The starting design, a 74-residue minibinder, lay with its first helix across the strands of its target, a DUF4864 domain-containing protein from Comamonadaceae.

Target sequence: MKTSSTLPSLFACHLAQWLAAALAAFMLWGPAQASPLSSDDEKGVRAVVEGQLAALARDDARAAFSFAAPNVRRTVGSAAQFMEMVRRNYPAIYRPASAAFLKPEDHHGQVLQRVQLMDDDGNAWLAFYSLQRQKDKTWRITGCQVVPNKGRMA

Starting design: QLIKIGRALPEKTPNGEEFIFPAFDLDDDDLDDETLEKAARFFLEFRSIVKKELGGDLEITDEKIKEIMELLRQ

Predicted complex (target, then binder):
Amino acid sequence: MKTSSTLPSLFACHLAQWLAAALAAFMLWGPAQASPLSSDDEKGVRAVVEGQLAALARDDARAAFSFAAPNVRRTVGSAAQFMEMVRRNYPAIYRPASAAFLKPEDHHGQVLQRVQLMDDDGNAWLAFYSLQRQKDKTWRITGCQVVPNKGRMA
Amino acid sequence: QLIKIGRALPEKTPNGEEFIFPAFDLDDDDLDDETLEKAARFFLEFRSIVKKELGGDLEITDEKIKEIMELLRQ
């Protein structure tokens, strides 16, 4: 065995090099690489969902329906039917007491936008919006699903 | 014209009400295999994410992706 007095320092030096490389890779991959959307796309997606929430809150059925993509518009049929569906089946998005936007995610060219909602009774909800960029480069909502927010303690 | 209108696939809530799931906004120009696969993957990923929030699980398999692609072609 070559038991030189420097053997422990050789292992420590080698380990420190790997730790430094791991930290540098984390810095390069973490904050700059975590978001799938550009800042402009993130703002555009948020503006569409906020626009629909605001229209719902003022009972503007035509404006609220205008944010929906053609698939939703064909399925629902009219702005009046859309408003009635939201009031009946999605009361948490009709007039939430608060809304907090989580980071949007790109999934194969479509966007998932989560929104944490609070209703007037203090119940927490999680809304899942899907959006698709249109050929004119605007965003529209292709779907929404709302569930109780189990990660929130009331 | 199911493909042209991007029909939402219905599913029930735990309380028995139907949702509109993300329907794909596909037109006649969007029927290539790459576009259909992306749409099918997103549909299954969206369902999987929602199912996990409800305490469930949904495995995404190539077989399921192909099934959704075939439905979208109809």
């Amino acid at each position: 065995m070559k038991t030189s007095s420097t053997l422990p320092s050789l292992f420590a030096c080698h380990l420190a090099q790997w730790l430094a490389a791991a930290l540098a890779a984390f810095m390069l991959w973490g904050p700059a690489q975590a978001s799938p959307l550009s800042s402009d796309d993130e703002k555009g997606v948020r503006a569409v969902v906020e626009g629909q929430l605001a229209a719902l809150a003022r009972d503007d059925a035509r404006a609220a329906f205008s944010f929906a993509a053609p698939n939703v518009r064909r399925t629902v049929g009219s702005a009046a039917q859309f408003m009635e569906m939201v009031r009946r089946n999605y009361p948490a998005i009709y007039r939430p007491a608060s809304a907090a936007f989580l980071k949007p995610e790109d999934h194969h060219g479509q966007v998932l936008q989560r929104v944490q909602l609070m209703d007037d009774d203090g119940n927490a909800w999680l809304a899942f919006y899907s959006l698709q960029r249109q050929k004119d480069k605007t965003w529209r909502i292709t779907g929404c699903q709302v569930v109780p927010n189990k990660g929130r303690m009331a | 014209q199911l493909i042209k209108i991007g029909r939402a696939l219905p599913e029930k809530t735990p309380n028995g009400e139907e949702f509109i799931f993300p329907a794909f906004d596909l037109d006649d120009d969007d029927l290539d295999d790459e576009t259909l696969e992306k749409a099918a993957r997103f549909f299954l990923e969206f369902r999987s994410i929602v199912k996990k929030e409800l305490g469930g699980d949904l495995e995404i398999t190539d077989e399921k992706i192909k099934e959704i692609m075939e439905l979208l072609r109809q």

Binder helix residues F46, I49, V50, E53 and L54 covered a largely nonpolar patch formed by target L112, L126, F128, Q145 and V147, while binder F42 and E45 met target H107 and H108. On the binder's third strand, F19 leaned against target Y90, and in the following loop D25 and D27 formed salt bridges with target R74 and K135. Every structure and outcome described here was computed, and none was confirmed by experiment.

In trial 1, D27Y/V50I loosened the predicted grip on the target. The pair removed the charge that had paired with target K135 and enlarged a helix side chain resting on target F128 and Q145. The variant could not be placed reliably, so the cause stayed open, and the starting design remained the running best.

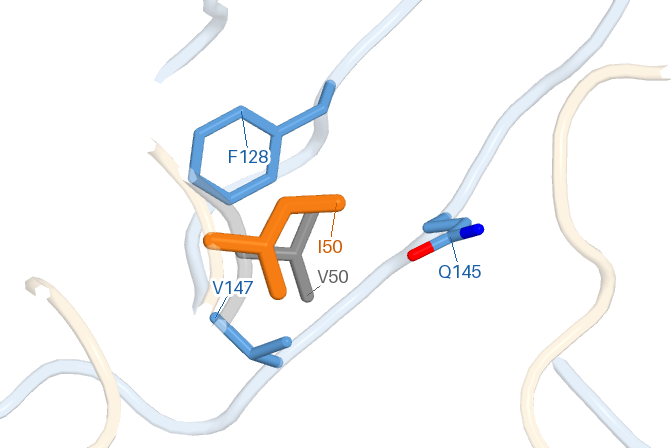
V50I beside target F128, Q145 and V147, with the old side chain gray, the new one orange and target residues blue. Dashes in these pictures mark polar contacts in a single prediction; the description keeps to bonds found in a majority of the models.

In trial 2, F19N/I20F had essentially no effect on predicted binding. Asparagine at 19 exchanged aromatic packing against target Y90 for a hydrogen bond to target Q145. Position 20 stayed marginal, grazing target T75 instead of C144, and binder F21 gained contact with target M85. Gains and losses may have balanced, and the pair was not kept.

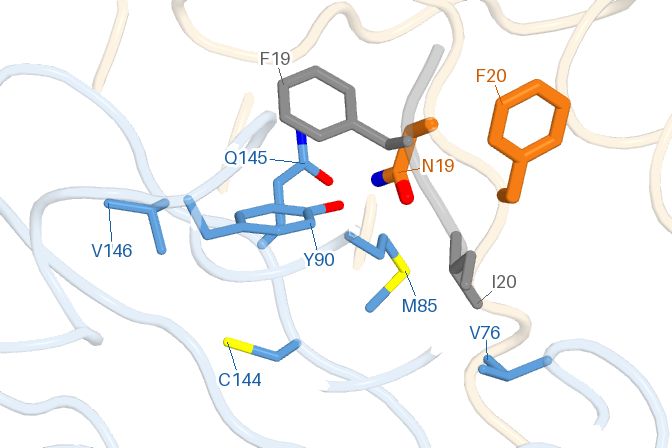
F19N/I20F among target M85, Y90, C144 and Q145.

The variant of trial 3, F19N/P22Y/F42Q/L54Q, showed a gain in predicted affinity and became the running best. The binder shifted, and its N19 and F21 formed backbone-to-backbone hydrogen bonds with target V146 and C144, as paired strands do. Y22 hydrogen-bonded to target Q110, where proline had made no steady contact. Q42 traded phenylalanine's packing for a backbone hydrogen bond with that same residue, Q54 stayed against target V147, and binder D25 lost its salt bridge. Removing a proline may have eased strand pairing, though no substitution was isolated.

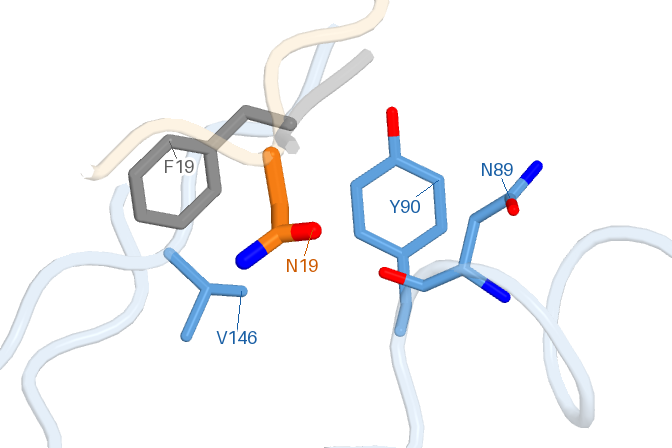
F19N near target N89, Y90 and V146, with the old binder laid onto the new pose.

Applied to the running best in trial 4, E17Y/F46N strongly disfavored predicted binding. No dependable binding arrangement emerged. Loop residue E17 had lacked a steady contact, whereas F46 had nestled among target L112, F128, S130, C144 and Q145. Replacing that ring with a small polar amide was the likelier cause.

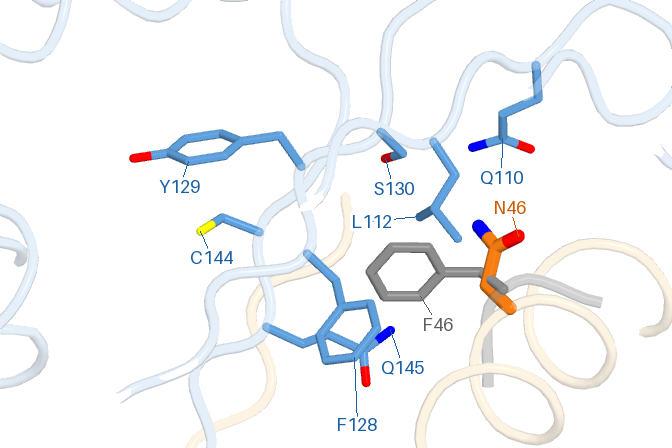
F46N facing target L112, F128, S130, C144 and Q145.

In trial 5, the modelled grip of the P10F/E53Y variant tightened, and both substitutions were carried forward. F10, on the second strand, reached target N89, which proline had not. Y53 gave up glutamate's salt bridge with target R114 but covered target L126 as well as F128, a surface plausibly suited to an aromatic ring. Binder E18 also engaged target Q145 and V147, so the benefit could have come from several places.

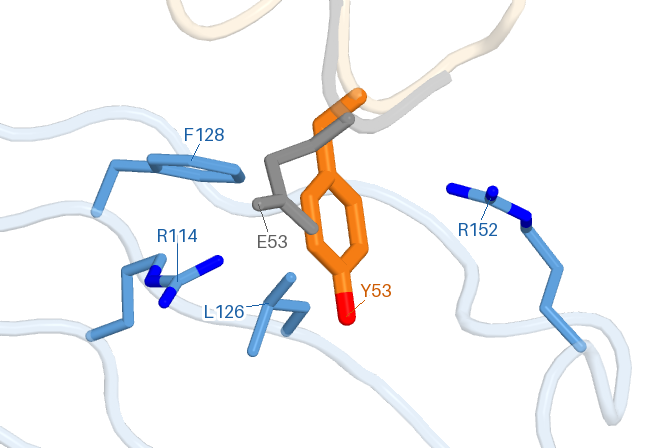
E53Y beside target R114, L126 and F128.

In trial 6, K12Q/E18D/D25N/V50E was computed to be highly unfavorable. The variant had no trustworthy placement. Loop residues K12 and D25 had only brushed the target, but E18 had lain along target Q145, V147 and P148, and V50 against target F128 and Q145. A carboxylate at 50 would be costly to strip of water on that patch, although the shorter side chain at 18 could also have mattered.

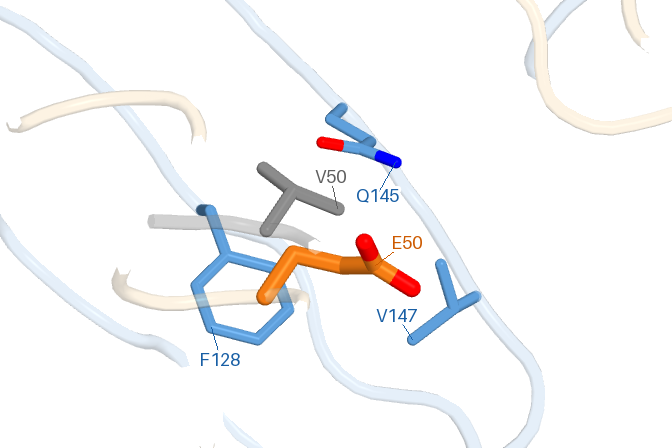
V50E facing target F128, Q145 and V147.

Variant I20L, in trial 7, gained predicted affinity and became the running best. Both side chains rested against target Q145 from the third strand, so the contacts did not explain the difference. Leucine branches farther from the backbone and may have fitted more comfortably.

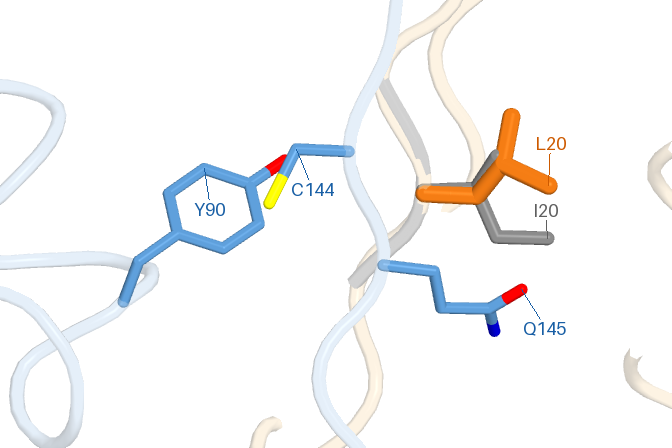
I20L beside target Y90, C144 and Q145.

Introduced in trial 8, E17V/D25A/Q42Y/V50M weighed heavily against modelled binding. In the running best, E17 touched target W125, D25 hydrogen-bonded to target N71, Q42 bonded to the backbone of target H108, and V50 met target F128. The variant disturbed all these sites and added bulk to the helix face, but its position was too uncertain to single out a cause.

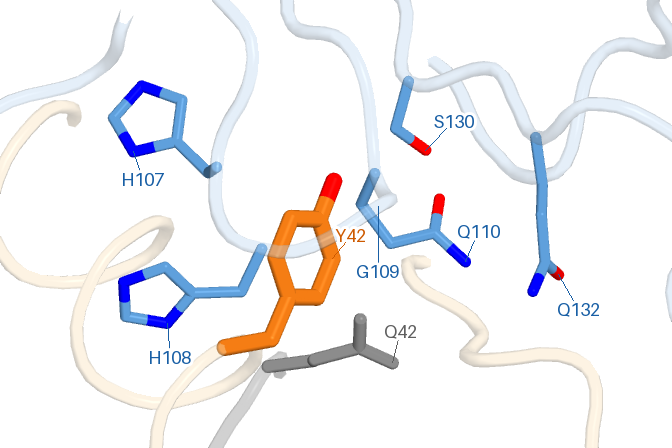
Q42Y near target H107, H108 and Q110.

In trial 9, F21D/D27L/G55S greatly loosened the predicted grip. No reliable complex was obtained. Loop residues D27 and G55 had offered little contact, while F21 had pressed against target V72 and T75 and paired with the backbone of target C144. A charge in place of this ring was the most plausible fault.

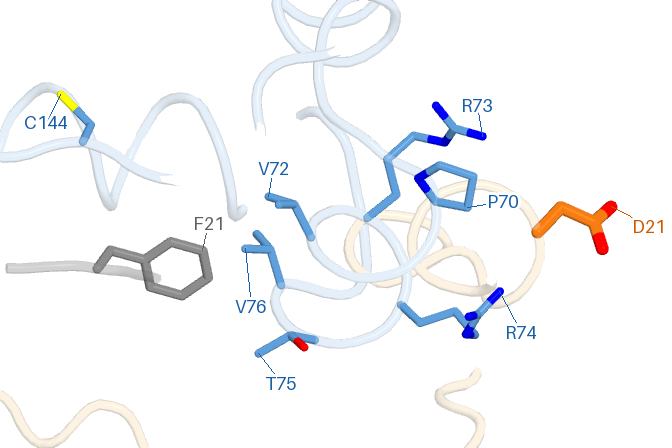
F21D near target V72, T75 and C144, with the variant laid onto the earlier design's pose.

In trial 10, K12A/N19D/F21I/D25V was very unfavorable in the prediction. I21 preserved backbone pairing with target C144 but lost the ring's contacts with target V72 and T75, and binder E18 came away from target Q145, V147 and P148. D19 still met target N89 and Y90, V25 found target Q132 and T142, and A12 lost only a glancing touch. The pattern suggested that a nonpolar side chain at 21 also needed reach.

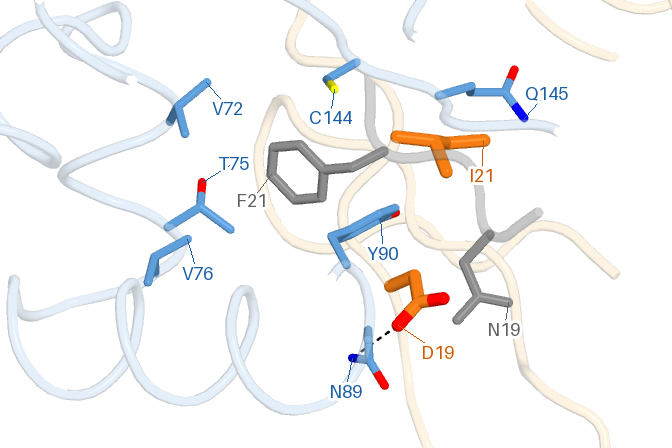
F21I/N19D among target V72, T75, N89, Y90 and C144.

The E18Y/D62E variant of trial 11 showed a loss in predicted affinity. Y18 lay against target N89, abandoning glutamate's place along target Q145, V147 and P148, while binder N19 lost its hold on target N89 and Y90. Position 62, on the second helix, had no steady contact in either form, which pointed to the rearranged strand.

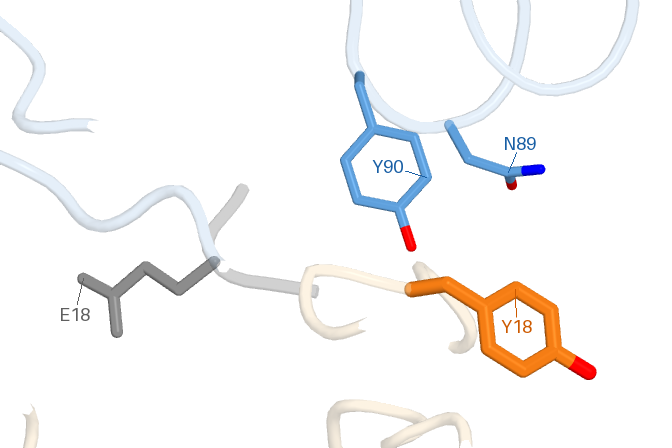
E18Y beside target N89 and Y90, with the old binder laid onto the new pose.

Applied in trial 12, K12Q/F46L sharply disfavored computed binding. Position 12 skimmed target N89 as before. L46, however, touched only target H107, leaving the site around target L112 and F128, and binder I49 also lost target F128. Since both leucine and asparagine at 46 had accompanied large losses, the size and flat face of phenylalanine probably mattered.

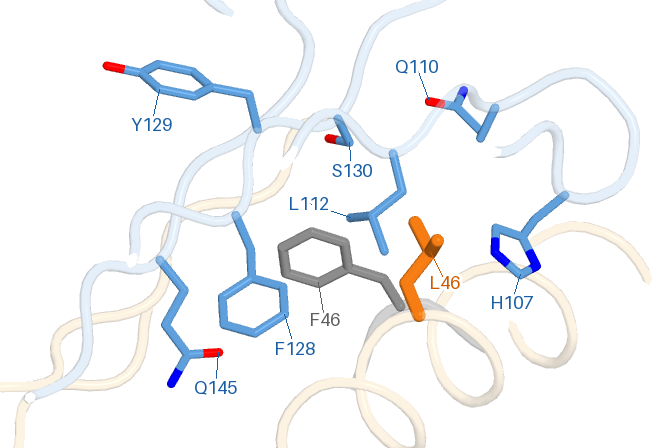
F46L among target H107, L112, F128 and S130.

In trial 13, E11L/K12Y/T13G tightened the predicted grip and gave a new running best. The substituted residues did little directly: L11 grazed target Q145, Y12 brushed target N89 as lysine had, and G13 made no steady contact. Elsewhere, binder E18 gained backbone pairing with target V146, and binder F10 met target T75 as F21 left it. The altered second strand and loop may have let their neighbours settle differently.

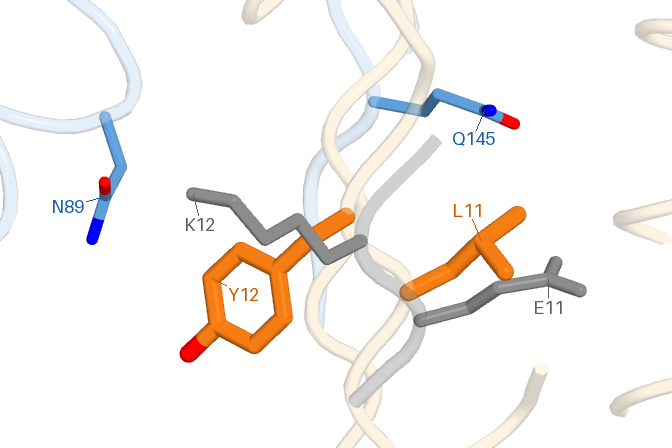
K12Y/E11L near target N89 and Q145.

In trial 14, N19Y alone was predicted to be unfavorable. Asparagine had bonded to the backbone of target N89, rested on target Y90 and paired with target V146, whereas tyrosine made only glancing contacts. Binder E18 swung from target Q145 and V146 toward target M85, N89 and Y90. The larger ring apparently did not fit this strand alignment.

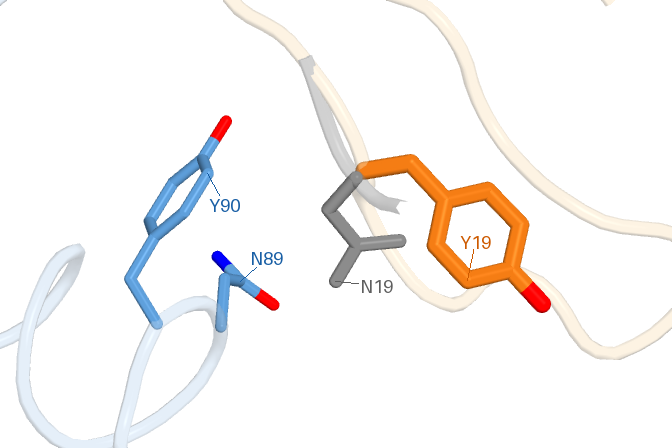
N19Y beside target N89 and Y90.

Variant L20I/F21S/F24L/Y53G, in trial 15, suffered a large loss in modelled affinity. S21 kept its backbone bonds and engaged target Y90, but surrendered packing against target V72, M85, G143 and C144. G53 left target L126 and F128 largely uncovered. Positions 20 and 24 retained contact with target Q145 and N71, although L20I reversed an earlier gain. Losing the rings at 21 and 53 probably did much of the harm.

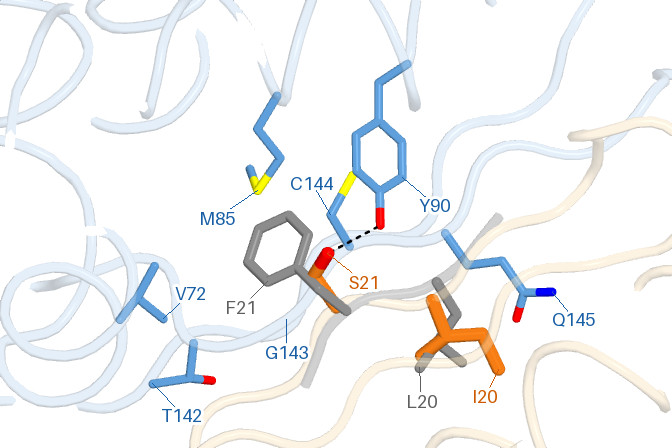
F21S/L20I among target V72, M85, Y90, C144 and Q145.

Made on the running best in trial 16, A8H/Y22Q/F24T/Q54I strongly disfavored predicted binding. Q22 did not reproduce tyrosine's hydrogen bond to target Q110, and H8 met target N71 where alanine had met target T75. T24 and I54 kept their predecessors' contacts, but binder E18 lost its backbone bonds to target Q145 and V146, suggesting a disturbance that spread along the strand.

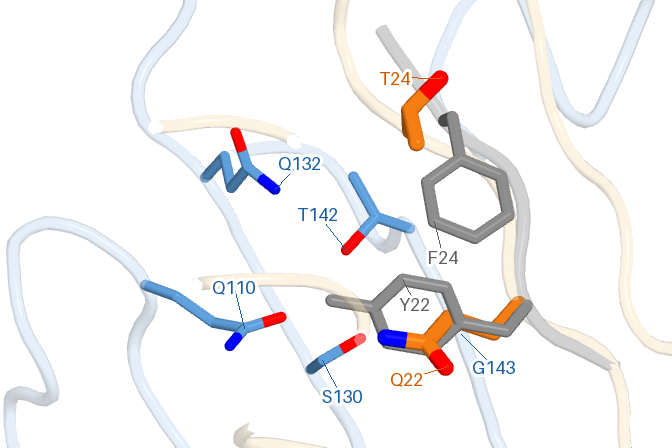
Y22Q/F24T near target Q110, Q132, T142 and G143.

In trial 17, the computed grip of the F10Y/E17V/E18I/F21A variant was far looser. Y10 stayed on target T75, but V17 and I18 turned to target N89, leaving target W125 and the stretch from Q145 to P148. A21 retained its backbone bonds without any of the ring's packing. Backbone pairing at 21 again seemed insufficient, although the neighbouring substitutions may have shared the blame.

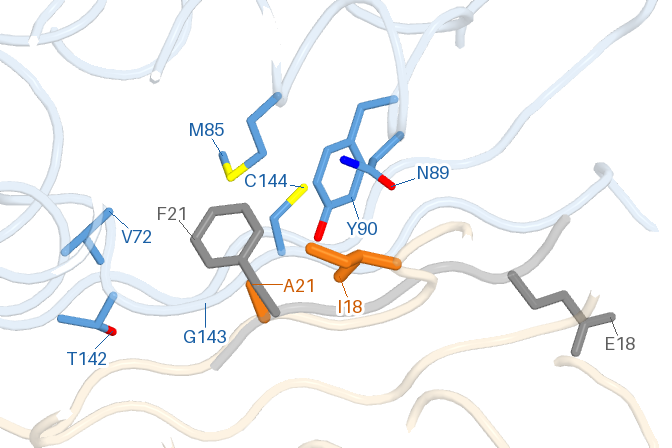
F21A/E18I among target V72, M85, N89, Y90 and C144.

In trial 18, I5F/E18D/N19P was predicted to be strongly unfavorable. F5, on the first strand, kept contact with target T75 and added a backbone hydrogen bond to it. Positions 18 and 19, however, both lost their pairing with target V146, and the shorter D18 no longer reached target P148. Proline lacks a backbone amide hydrogen, making it a likely disruptor of the paired strand.

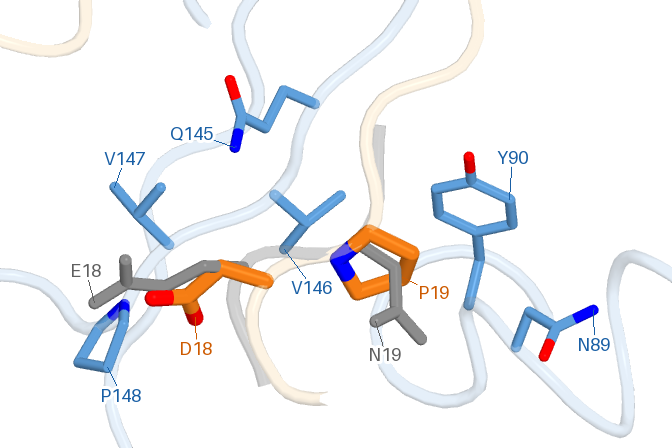
N19P/E18D beside target N89, Y90, V146 and P148.

The best design overall was that of trial 13, predicted to bind far better than the start. It combined F19N/P22Y/F42Q/L54Q, P10F/E53Y, I20L and E11L/K12Y/T13G.

Final design: QLIKIGRALFLYGPNGEENLFYAFDLDDDDLDDETLEKAARQFLEFRSIVKKYQGGDLEITDEKIKEIMELLRQ

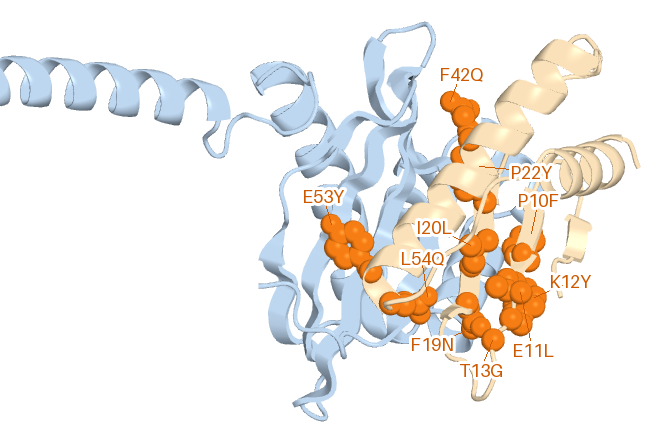
The whole final complex, with the target pale blue, the binder pale orange and side chains that differ from the start as orange spheres.

The predictions favored a binder that held this target with both a strand and a helix. The strand, binder positions 18 to 23, paired its backbone with target T142, C144 and V146. It fared best with glutamate at 18 lying along target V147 and P148, a compact asparagine at 19, leucine at 20, phenylalanine at 21 filling the space among target V72, M85 and Y90, and tyrosine at 22 reaching target Q110. The helix covered the patch around target L112, L126 and F128, with aromatic rings at 46 and 53 and aliphatic side chains at 49 and 50, while glutamine at 42 supplied hydrogen bonds at the polar rim.

Only positions 19 and 20 were tested alone, so the other preferences were inferred from combined substitutions. Within that limit, the predictions argued against smaller or polar replacements for the rings at 21 and 46, glycine at 53, charge or extra bulk at 50, and tyrosine or proline at 19. They also argued against replacing glutamate at 18, or any change that drew this end of the binder's strand away from target Q145 to P148.